Side-chain swaps in a nanobody against galectin-related protein

The surface that this nanobody covers on galectin-related protein is a patch of beta strands and the loops beside them. It mixes nonpolar side chains with charged ones, polar ones and stretches of exposed backbone. All structures and effects on binding described here come from computation, and none has been measured.

Target sequence: MAGSLVESEALQMGVRRLSSPLTSPVQAEVYFPRLTVPFCGHIKGGMRPGKKILIMGIVNLEPKSFDIRLTCGDSEDPAADIAIELRAEFADKQLLRNACVSGKWGEEESAIPYFPFIADQPFRVEIHCEHPRLRIFVDGHQLFDFYHRVETLSAINTIKINGDLQLTKLG

Starting nanobody: EVQLVESGGGLVQPGGSLTLSCAASGFTISPYVMAWYRQAPGKKRELVAYIFSNGDDHYMKSVKGRFTISRDNAKNSVYLQMNSLRAEDTAVYYCAAKAPRSSLSYWGQGTLVTVSS

In silico complex, binder last:
């Protein structure tokens, strides 16, 4: 009898299940039986060089914004460090990136060659962790790098997704 | 001229199967995200299935396990195999293409699928 997929989230809690034994450990480390927004999930073992996170979803019909955060836990007091917040703003077609360490936001990065998110259409985001930086791909094309501001990568163990999108797959 | 043309729609009984085709002209689909949407009478258009340029595919819960999207870049075409059809699958089906490295997308005119006993 199949159990529920593994899920851990303060806002959305479900019965945890193991999937097929043929699932790759890296790809299976971020999967959930319920993909509702706002979403909070656990990155098993945290980030490390070689780790890849897959986020697939569909932009809402009349979107204003959404964000994807990788954080060091989910504490609110003291607030968990945010290793990266990726925020899409549809009015100005901006994709803003920053980090919040010990309660202090750093310098915001905004340069992109194009805005890849379209209302009511699917997208595929990959976050690839390397020694010096994260590489962010959208629909198979690298869009930007973000150099690490949180040095202890294994502490980056939580993904939070909020805003005007539907999630369809996490891995 | 960029064009997406759907075909293969028609009348089918519940439990039956259909294959929809989408032929692209004026551009090469290989770097595009290709998708099928549908719009039932009186309802908003909804995403059904999609396939990225690297071949990764995904399905909405209502059709997962019954529908299969595929692409043939050599024929510049996308397909939707629909099995175990139900009355609620009755809709106009649209092919869509999301352009790489841009904010542009293209849409076909649709093909009608009617599932009725």
């Amino acid at each position: 009898m199949a159990g529920s997929l593994v899920e851990s989230e303060a806002l959305q809690m479900g019965v945890r299940r193991l999937s097929s034994p043929l699932t790759s450990p890296v790809q299976a480390e971020v999967y959930f039986p319920r993909l509702t927004v706002p979403f909070c999930g656990h990155i098993k073992g945290g980030m490390r060089p070689g780790k890849k996170i897959l986020i697939m979803g569909i932009v809402n019909l009349e979107p204003k914004s959404f964000d994807i955060r990788l954080t060091c836990g989910d504490s609110e007091d003291p607030a968990a460090d945010i290793a990266i917040e990726l925020r899409a703003e549809f009015a100005d077609k901006q994709l803003l990136r920053n980090a919040c360490v010990s309660g202090k936001w750093g310098e915001e990065e905004s340069a992109i060659p194009y805005f890849p998110f379209i209302a009511d259409q699917p997208f595929r985001v990959e976050i690839h962790c390397e020694h010096p930086r994260l590489r962010i791909f959208v629909d198979g094309h690298q869009l930007f790098d973000f150099y690490h501001r949180v040095e202890t990568l294994s502490a980056i163990n939580t993904i939070k997704i909020n805003g005007d999108l539907q999630l369809t797959k996490l891995g | 001229e960029v064009q997406l043309v759907e075909s293969g729609g028609g009348l089918v009984q519940p439990g039956g199967s259909l294959t929809l085709s989408c032929a692209a002209s004026g551009f090469t689909i290989s770097p595009y995200v290709m998708a099928w949407y549908r719009q039932a009478p009186g309802k908003k258009r909804e995403l059904v299935a999609y396939i990225f340029s690297n071949g990764d595919d995904h399905y909405m819960k209502s059709v997962k396990g019954r529908f299969t999207i595929s692409r043939d870049n050599a024929k510049n075409s996308v397909y939707l195999q629909m099995n175990s059809l139900r009355a609620e699958d009755t809709a106009v089906y649209y092919c869509a293409a999301k352009a790489p490295r841009s904010s542009l997308s293209y849409w076909g005119q649709g093909t009608l699928v009617t599932v009725s006993s």

Residues are numbered sequentially along each chain, without an antibody numbering scheme. Each step is made from the best design so far and compared with it.

Does a variant with p.Tyr50Leu and p.Ser102Val retain, exceed or fall short of the starting design's predicted binding? In the binder's CDR2 loop, Tyr50 rests against target Met56 and Pro122 and hydrogen-bonds to Thr168, while Ser102 in CDR3 only grazes target Tyr114, Phe115 and Pro116.

It falls far short, and the starting design stays. The variant cannot be placed reliably on the target. Losing the aromatic ring may matter, but the two swaps cannot be judged separately.

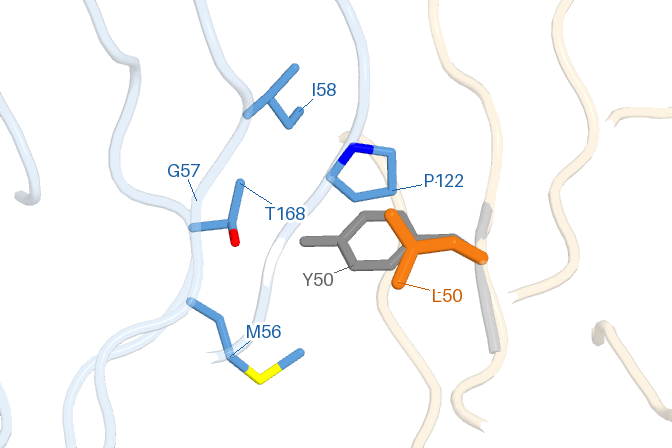
The p.Tyr50Leu swap, laid onto the earlier pose near target Met56, Pro122 and Thr168, with the old side chain gray, the new one orange and target residues blue. Only one of the repeated predictions is pictured each time, with dashes for its possible hydrogen bonds; some don't hold up in repeat predictions, and the text doesn't count them.

What does p.Tyr50Phe, which removes the hydroxyl that bonds to target Thr168, do to the binder's predicted affinity?

It raises it, and the swap is carried forward. Phe50 lies against target Ile58 and Pro122, although binder Leu47 loses contact with Pro122. This largely nonpolar patch probably suits a plain ring better than one bearing a polar group.

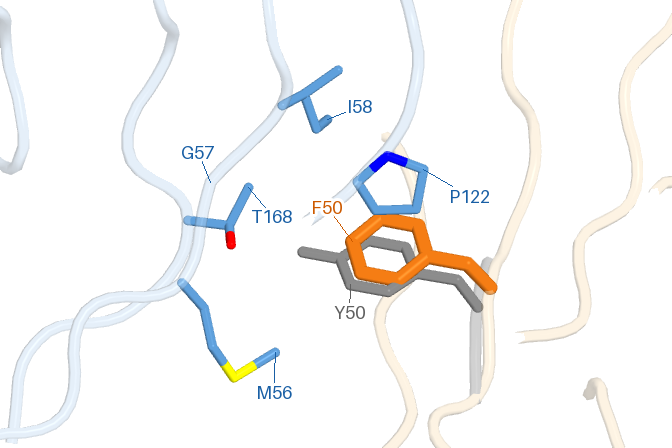
The p.Tyr50Phe swap beside target Met56, Ile58, Pro122 and Thr168.

In which direction, if any, does binding move with p.Asp56Glu, which lengthens a CDR2 side chain that forms a salt bridge with target Arg124?

Downward: predicted binding deteriorates, so Asp56 stays. Glu56 pairs with target Lys169 and lets go of Arg124. The charge is unchanged, which suggests that the new salt bridge does not repay the loss of the old one.

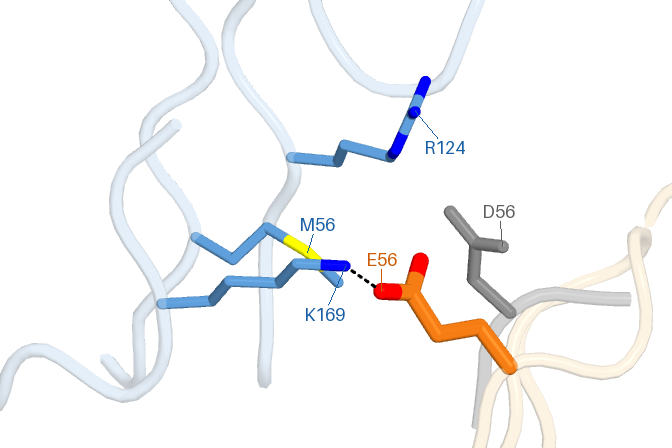
The p.Asp56Glu swap with target Met56, Arg124 and Lys169.

Does p.Asn54Asp, at a CDR2 position that only brushes target Arg124, improve complementarity at the interface?

Yes, modelled binding improves, and this becomes the best design so far. Asp54 joins binder Asp56 in forming salt bridges to Arg124, while binder His58 loses contact with target Thr168. The likely benefit is a negative charge placed beside a positive one with almost no change in size.

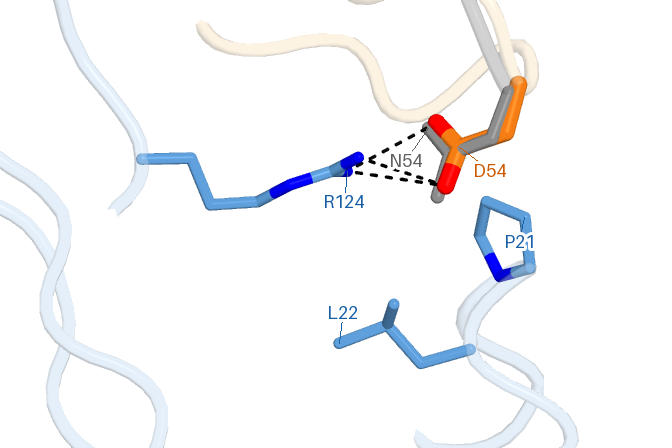
The p.Asn54Asp swap near target Pro21, Leu22 and Arg124, with the old binder laid onto the new pose.

What verdict would you give p.Lys98Trp with p.Pro100Tyr, both in CDR3? Lys98 hydrogen-bonds to the backbone of target Pro116 and Pro122, leans on Ile118 and forms a salt bridge with Asp139. Binder Pro100 sits against target His141.

Unfavourable; predicted binding goes down sharply, and neither swap is kept. The binder adopts a different pose, with Trp98 against target Gln121 and Pro122, and Tyr100 against Tyr114 and His141. The loss of lysine's polar bonds is a plausible cause, though this step does not isolate it.

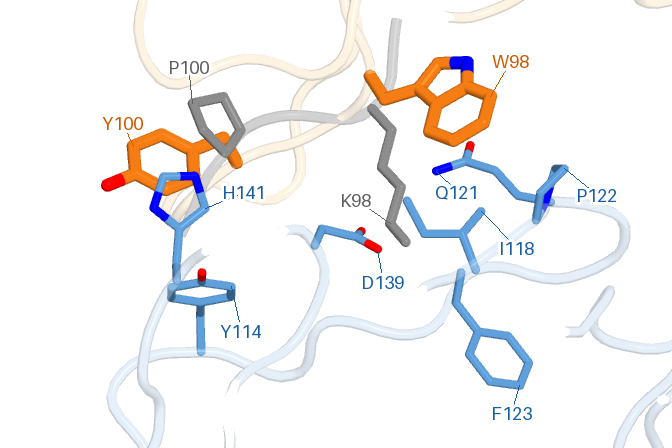
The p.Lys98Trp and p.Pro100Tyr swaps among target Tyr114, Gln121, Pro122, Asp139 and His141.

With p.Phe50Ile, does the binder become less sticky toward the target? In the best design so far, the Phe50 ring rests on target Pro122.

Yes, it is predicted to be much less sticky, and Phe50 stays. Ile50 still touches Pro122, but the binder's framework residue Met60 loses contact with target Ile58. Being nonpolar is apparently not enough here, and a flat ring may fill the space better than a branched chain.

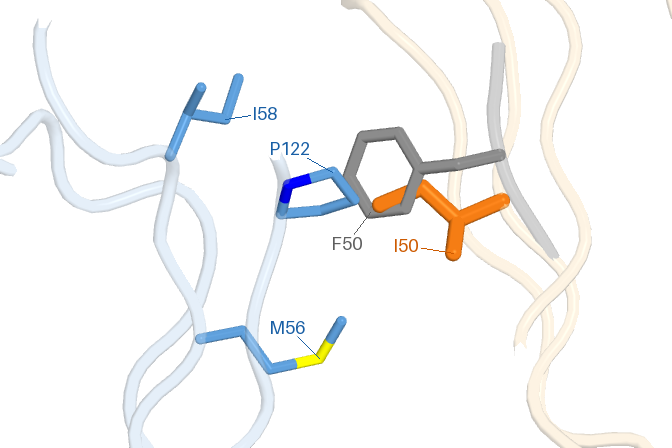
The p.Phe50Ile swap beside target Met56, Ile58 and Pro122.

Does p.Lys98Gly, which removes the side chain linking CDR3 to target Asp139, Ile118 and nearby backbone, leave binding level with, above or below that of the best design so far?

Far below it, by prediction, so the swap is dropped. Gly98 only skims target Ile118 and Gln121. The pose shifts, and binder Pro100 and Arg101 come away from target His141. New contacts, from binder Phe52 to Asp139 and from Pro100 to target Pro116, appear unable to replace the lysine's anchoring.

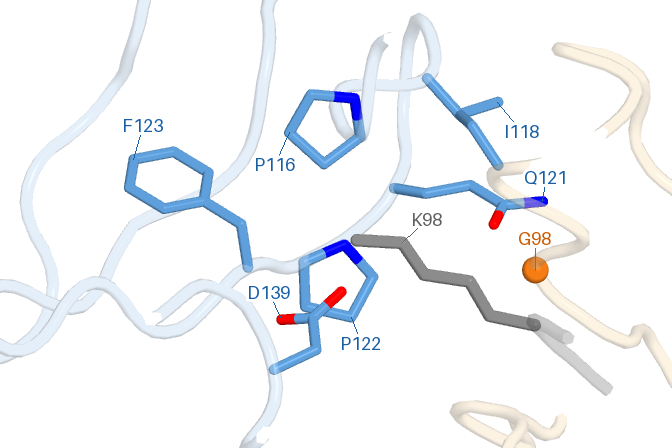
The p.Lys98Gly swap with target Pro116, Ile118, Gln121, Pro122 and Asp139.

What do p.Ser102Tyr and p.Ser103Ala together do to affinity? In CDR3, Ser102 lightly touches the target loop from Tyr114 to Pro116, and Ser103 hydrogen-bonds to that loop's backbone at Phe115.

They lower predicted affinity greatly, and both serines stay. Tyr102 makes little contact with Tyr114, and Ala103 rests on target Ile118 without the backbone bond. Binder Arg101 also loses its hydrogen bond to target His141. The missing bonds may explain the fall, but neither swap can be blamed alone.

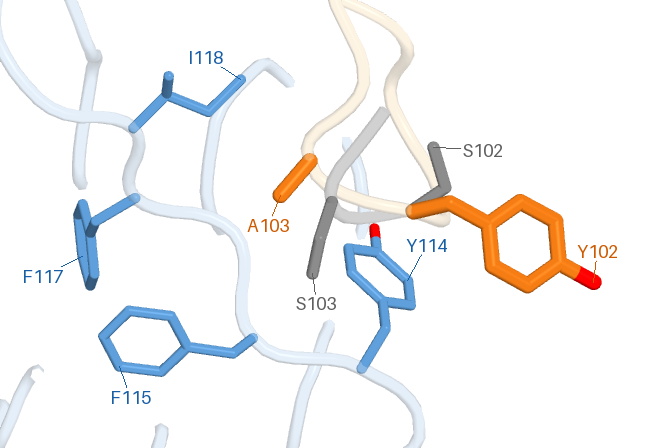
The p.Ser102Tyr and p.Ser103Ala swaps near target Tyr114, Phe115 and Ile118.

Which way, if at all, does binding change with p.Asp56Glu plus p.His58Asp? In CDR2, Asp56 pairs with target Arg124 and His58 lies against target Met56.

Upward: computed binding improves, and both swaps are carried forward. Glu56 bridges to both Arg124 and Lys169 of the target and rests on its Met56, while Asp58 hydrogen-bonds to target Thr168. Glu56 alone fared worse earlier, before Asp54 or Asp58 was present, so either its value depends on its neighbours or Asp58 supplies the gain.

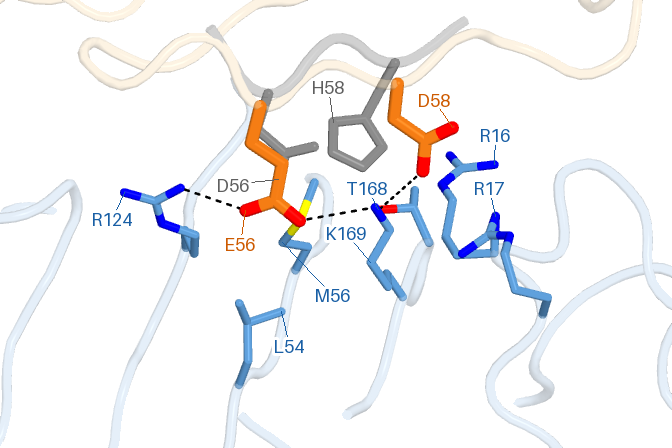
The p.Asp56Glu and p.His58Asp swaps with target Met56, Arg124, Thr168 and Lys169.

Does p.Ser102Asp improve complementarity where the binder's serine just reaches target Tyr114, Phe115 and Pro116?

No, predicted binding worsens, and Ser102 stays. Asp102 makes only glancing contact with Tyr114 and Phe115, so the contacts do little to explain the result. A charge with no partner at the rim of the interface may carry a cost.

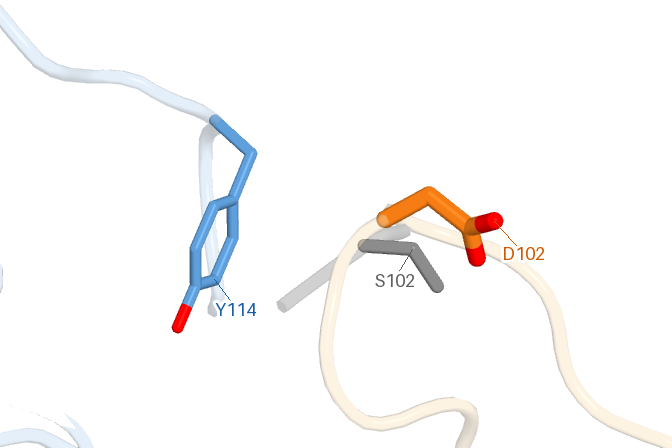
The p.Ser102Asp swap near target Tyr114.

What is your verdict on p.Lys98Ser, which puts a short polar side chain where lysine reaches target Asp139 and the backbone of Pro116 and Pro122?

Unfavourable; modelled binding drops steeply, and Lys98 is retained. Ser98 hydrogen-bonds to target Gln121 instead. Binder Leu47 and Phe52 gain some packing, but binder Val33 leaves Asp139 and Ser103 loses its bond to target Phe115. Serine probably lacks both the reach and the charge that this site favours.

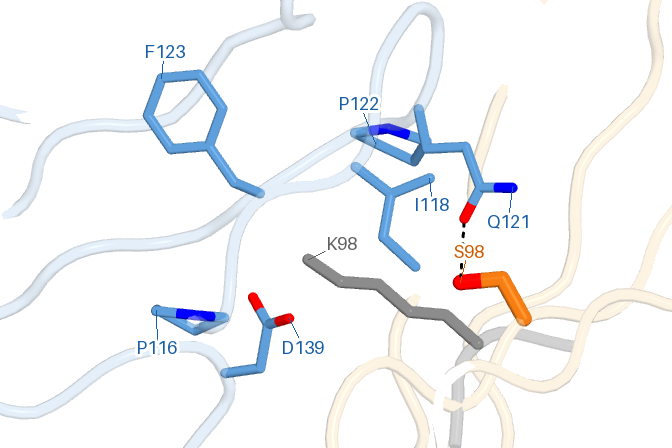
The p.Lys98Ser swap among target Pro116, Gln121, Pro122 and Asp139.

Does the binder become less sticky with p.Lys98Ala, which puts a methyl group in place of that same link to target Asp139 and backbone?

Yes, far less sticky in the prediction, and the swap is set aside. Ala98 scarcely reaches target Gln121. Binder Phe52 gains contact with Asp139, but binder Val33 and Ser103 lose the same interactions as with serine. The lysine seems to help seat other binder residues as well as making its own bonds.

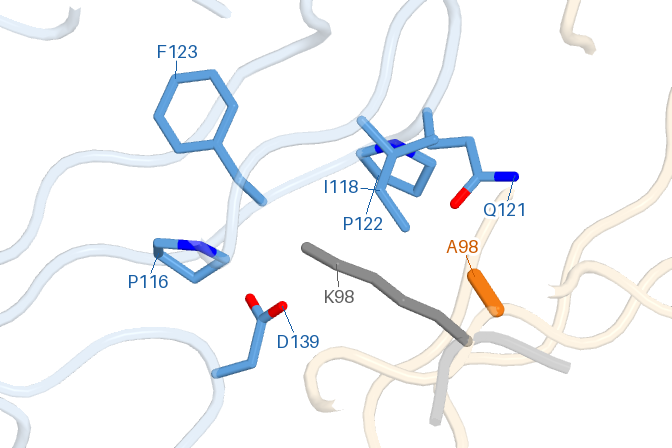
The p.Lys98Ala swap among target Pro116, Gln121, Pro122 and Asp139.

Does the p.Ser105Asp variant retain, exceed or fall short of the binding of the best design so far? Ser105, in CDR3, hydrogen-bonds to target Gln121.

It is predicted to fall far short, so Ser105 stays. Asp105 still bonds to Gln121, and binder Leu47 gains contact with target Pro122, but binder Ser103 loses its bond to target Phe115. The carboxylate may unsettle the loop or be costly to shield from water.

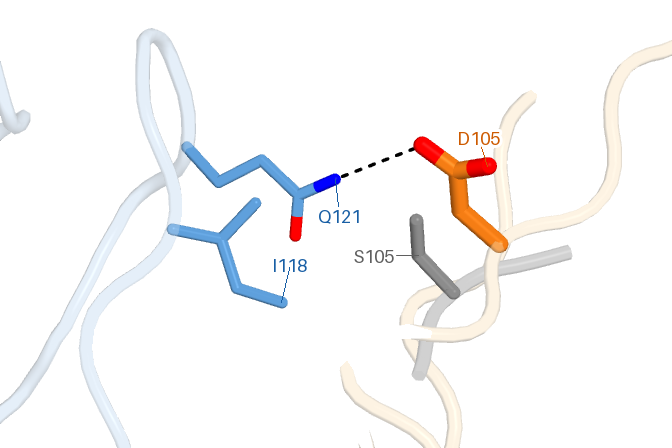
The p.Ser105Asp swap beside target Ile118 and Gln121.

What does p.Leu104Met do to affinity, at a CDR3 position in faint contact with target Ile118?

Nothing meaningful; predicted affinity holds steady, and Leu104 is kept. Met104 touches Ile118 just as lightly. With so little contact, the target probably has little means of telling two similarly sized nonpolar side chains apart.

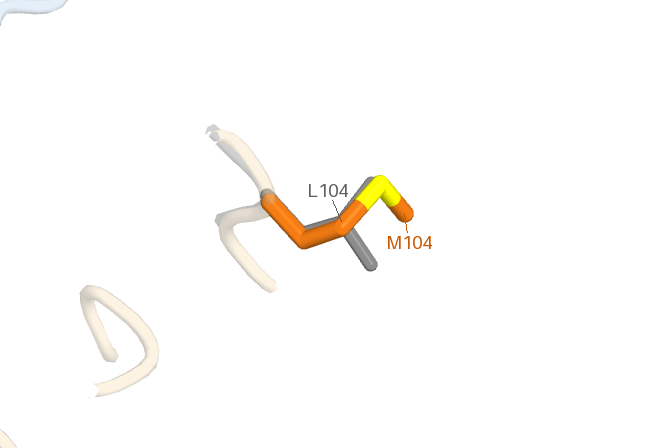
The p.Leu104Met swap, with no target residue close enough to be drawn.

In which direction, if any, does p.Ser103Gly move binding, given that the binder's serine hydrogen-bonds to the backbone of target Phe115?

Downward: computed binding deteriorates, and Ser103 stays. Gly103 loses that bond and merely grazes target Ile118. Made alone, this swap suggests that the serine's hydroxyl is useful, though glycine may also loosen the loop.

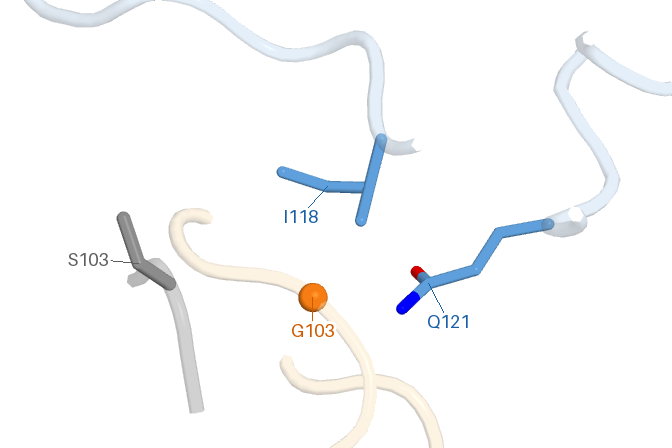
The p.Ser103Gly swap near target Ile118 and Gln121, with the old binder laid onto the new pose.

Does p.Phe52Gln improve the fit where a CDR2 ring lies against target Met56, Phe123 and Arg124?

No, predicted binding worsens greatly, and Phe52 stays. No dependable pose emerges, so the new contacts are unknown. A flexible, polar glutamine is probably a poor substitute for a broad nonpolar face on these strands.

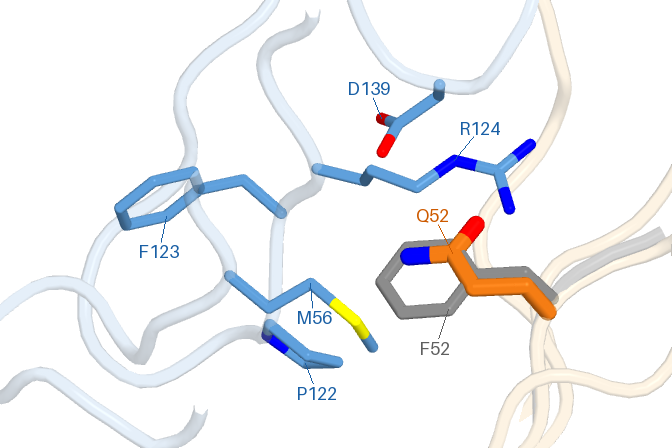
The p.Phe52Gln swap with target Met56, Phe123 and Arg124.

What verdict would you give p.Arg101Phe? Arg101, in CDR3, lies against target Tyr114 and His141 and hydrogen-bonds to the histidine.

Neutral; modelled binding is essentially flat, and Arg101 is kept. Phe101 contacts both target rings without the hydrogen bond. Covering them seems to matter more here than carrying a charge.

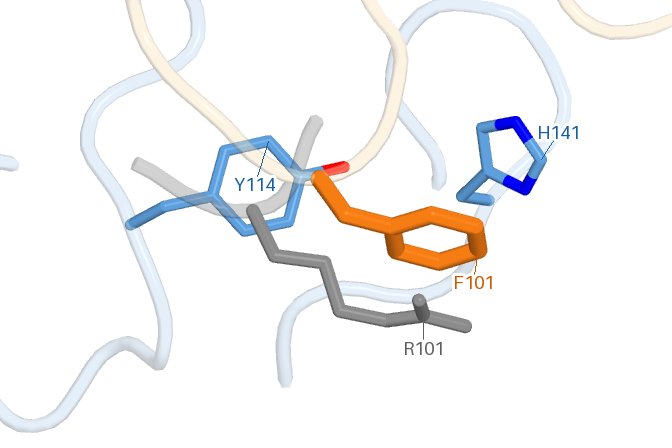
The p.Arg101Phe swap beside target Tyr114 and His141.

With p.Phe50Glu and p.Asp57Arg, does the binder become less sticky? In CDR2, Phe50 now nestles against target Ile58, Pro122 and Thr168, while Asp57 only brushes target Met56 and Lys169.

Yes, it is predicted to be much less sticky, and neither swap is kept. The variant has no reliable placement on the target. A charge on the nonpolar patch under position 50 is a likely problem, but Arg57 may contribute too.

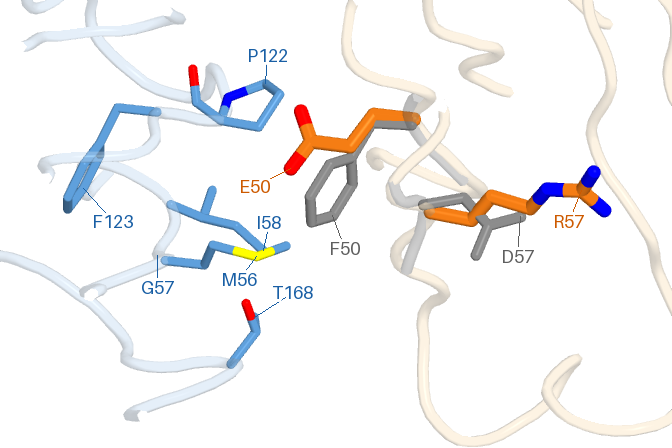
The p.Phe50Glu and p.Asp57Arg swaps, laid onto the earlier pose near target Met56, Ile58, Pro122 and Thr168.

The best design overall carries p.Tyr50Phe, p.Asn54Asp, p.Asp56Glu and p.His58Asp, all in CDR2. Its predicted binding is far better than that of the starting design, and its interface is modelled with confidence.

Final sequence: EVQLVESGGGLVQPGGSLTLSCAASGFTISPYVMAWYRQAPGKKRELVAFIFSDGEDDYMKSVKGRFTISRDNAKNSVYLQMNSLRAEDTAVYYCAAKAPRSSLSYWGQGTLVTVSS

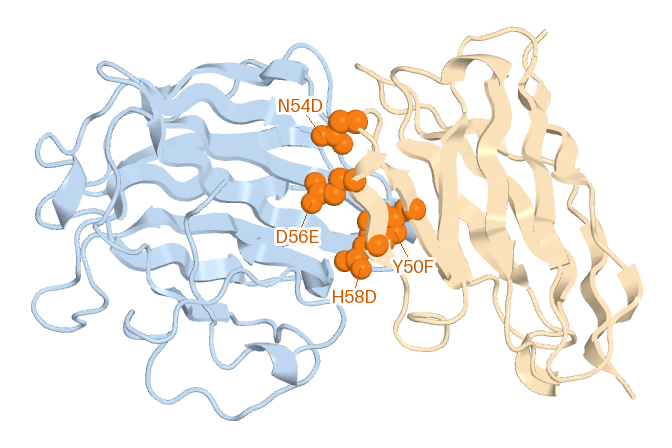
The whole final complex, with the target pale blue, the binder pale orange and the side chains that differ from the start as orange spheres.

On this target, the predictions favour aromatic rings at binder positions 50 and 52, over the strand surface around target Met56, Ile58, Pro122 and Phe123. Phenylalanine fares best among the residues tried at each. Beside them they favour an acidic group of binder residues: Asp54 facing target Arg124, and Glu56 with Asp58, taken together, reaching Arg124, Lys169 and Thr168.

In CDR3 they favour Lys98, whose long, positive side chain meets target Asp139 and the backbone nearby, and small, uncharged serines at 102, 103 and 105. Position 101 accepts arginine or phenylalanine, and 104 accepts leucine or methionine. Binder Val33, Tyr37, Leu47 and Met60 also contact the target, but their preferences are untested.

The predictions weigh against replacing Lys98, giving up the ring at 50 or 52, removing the hydroxyl at 103, or placing aspartate at 102 or 105. They favour added negative charge where the target offers a positive partner close by.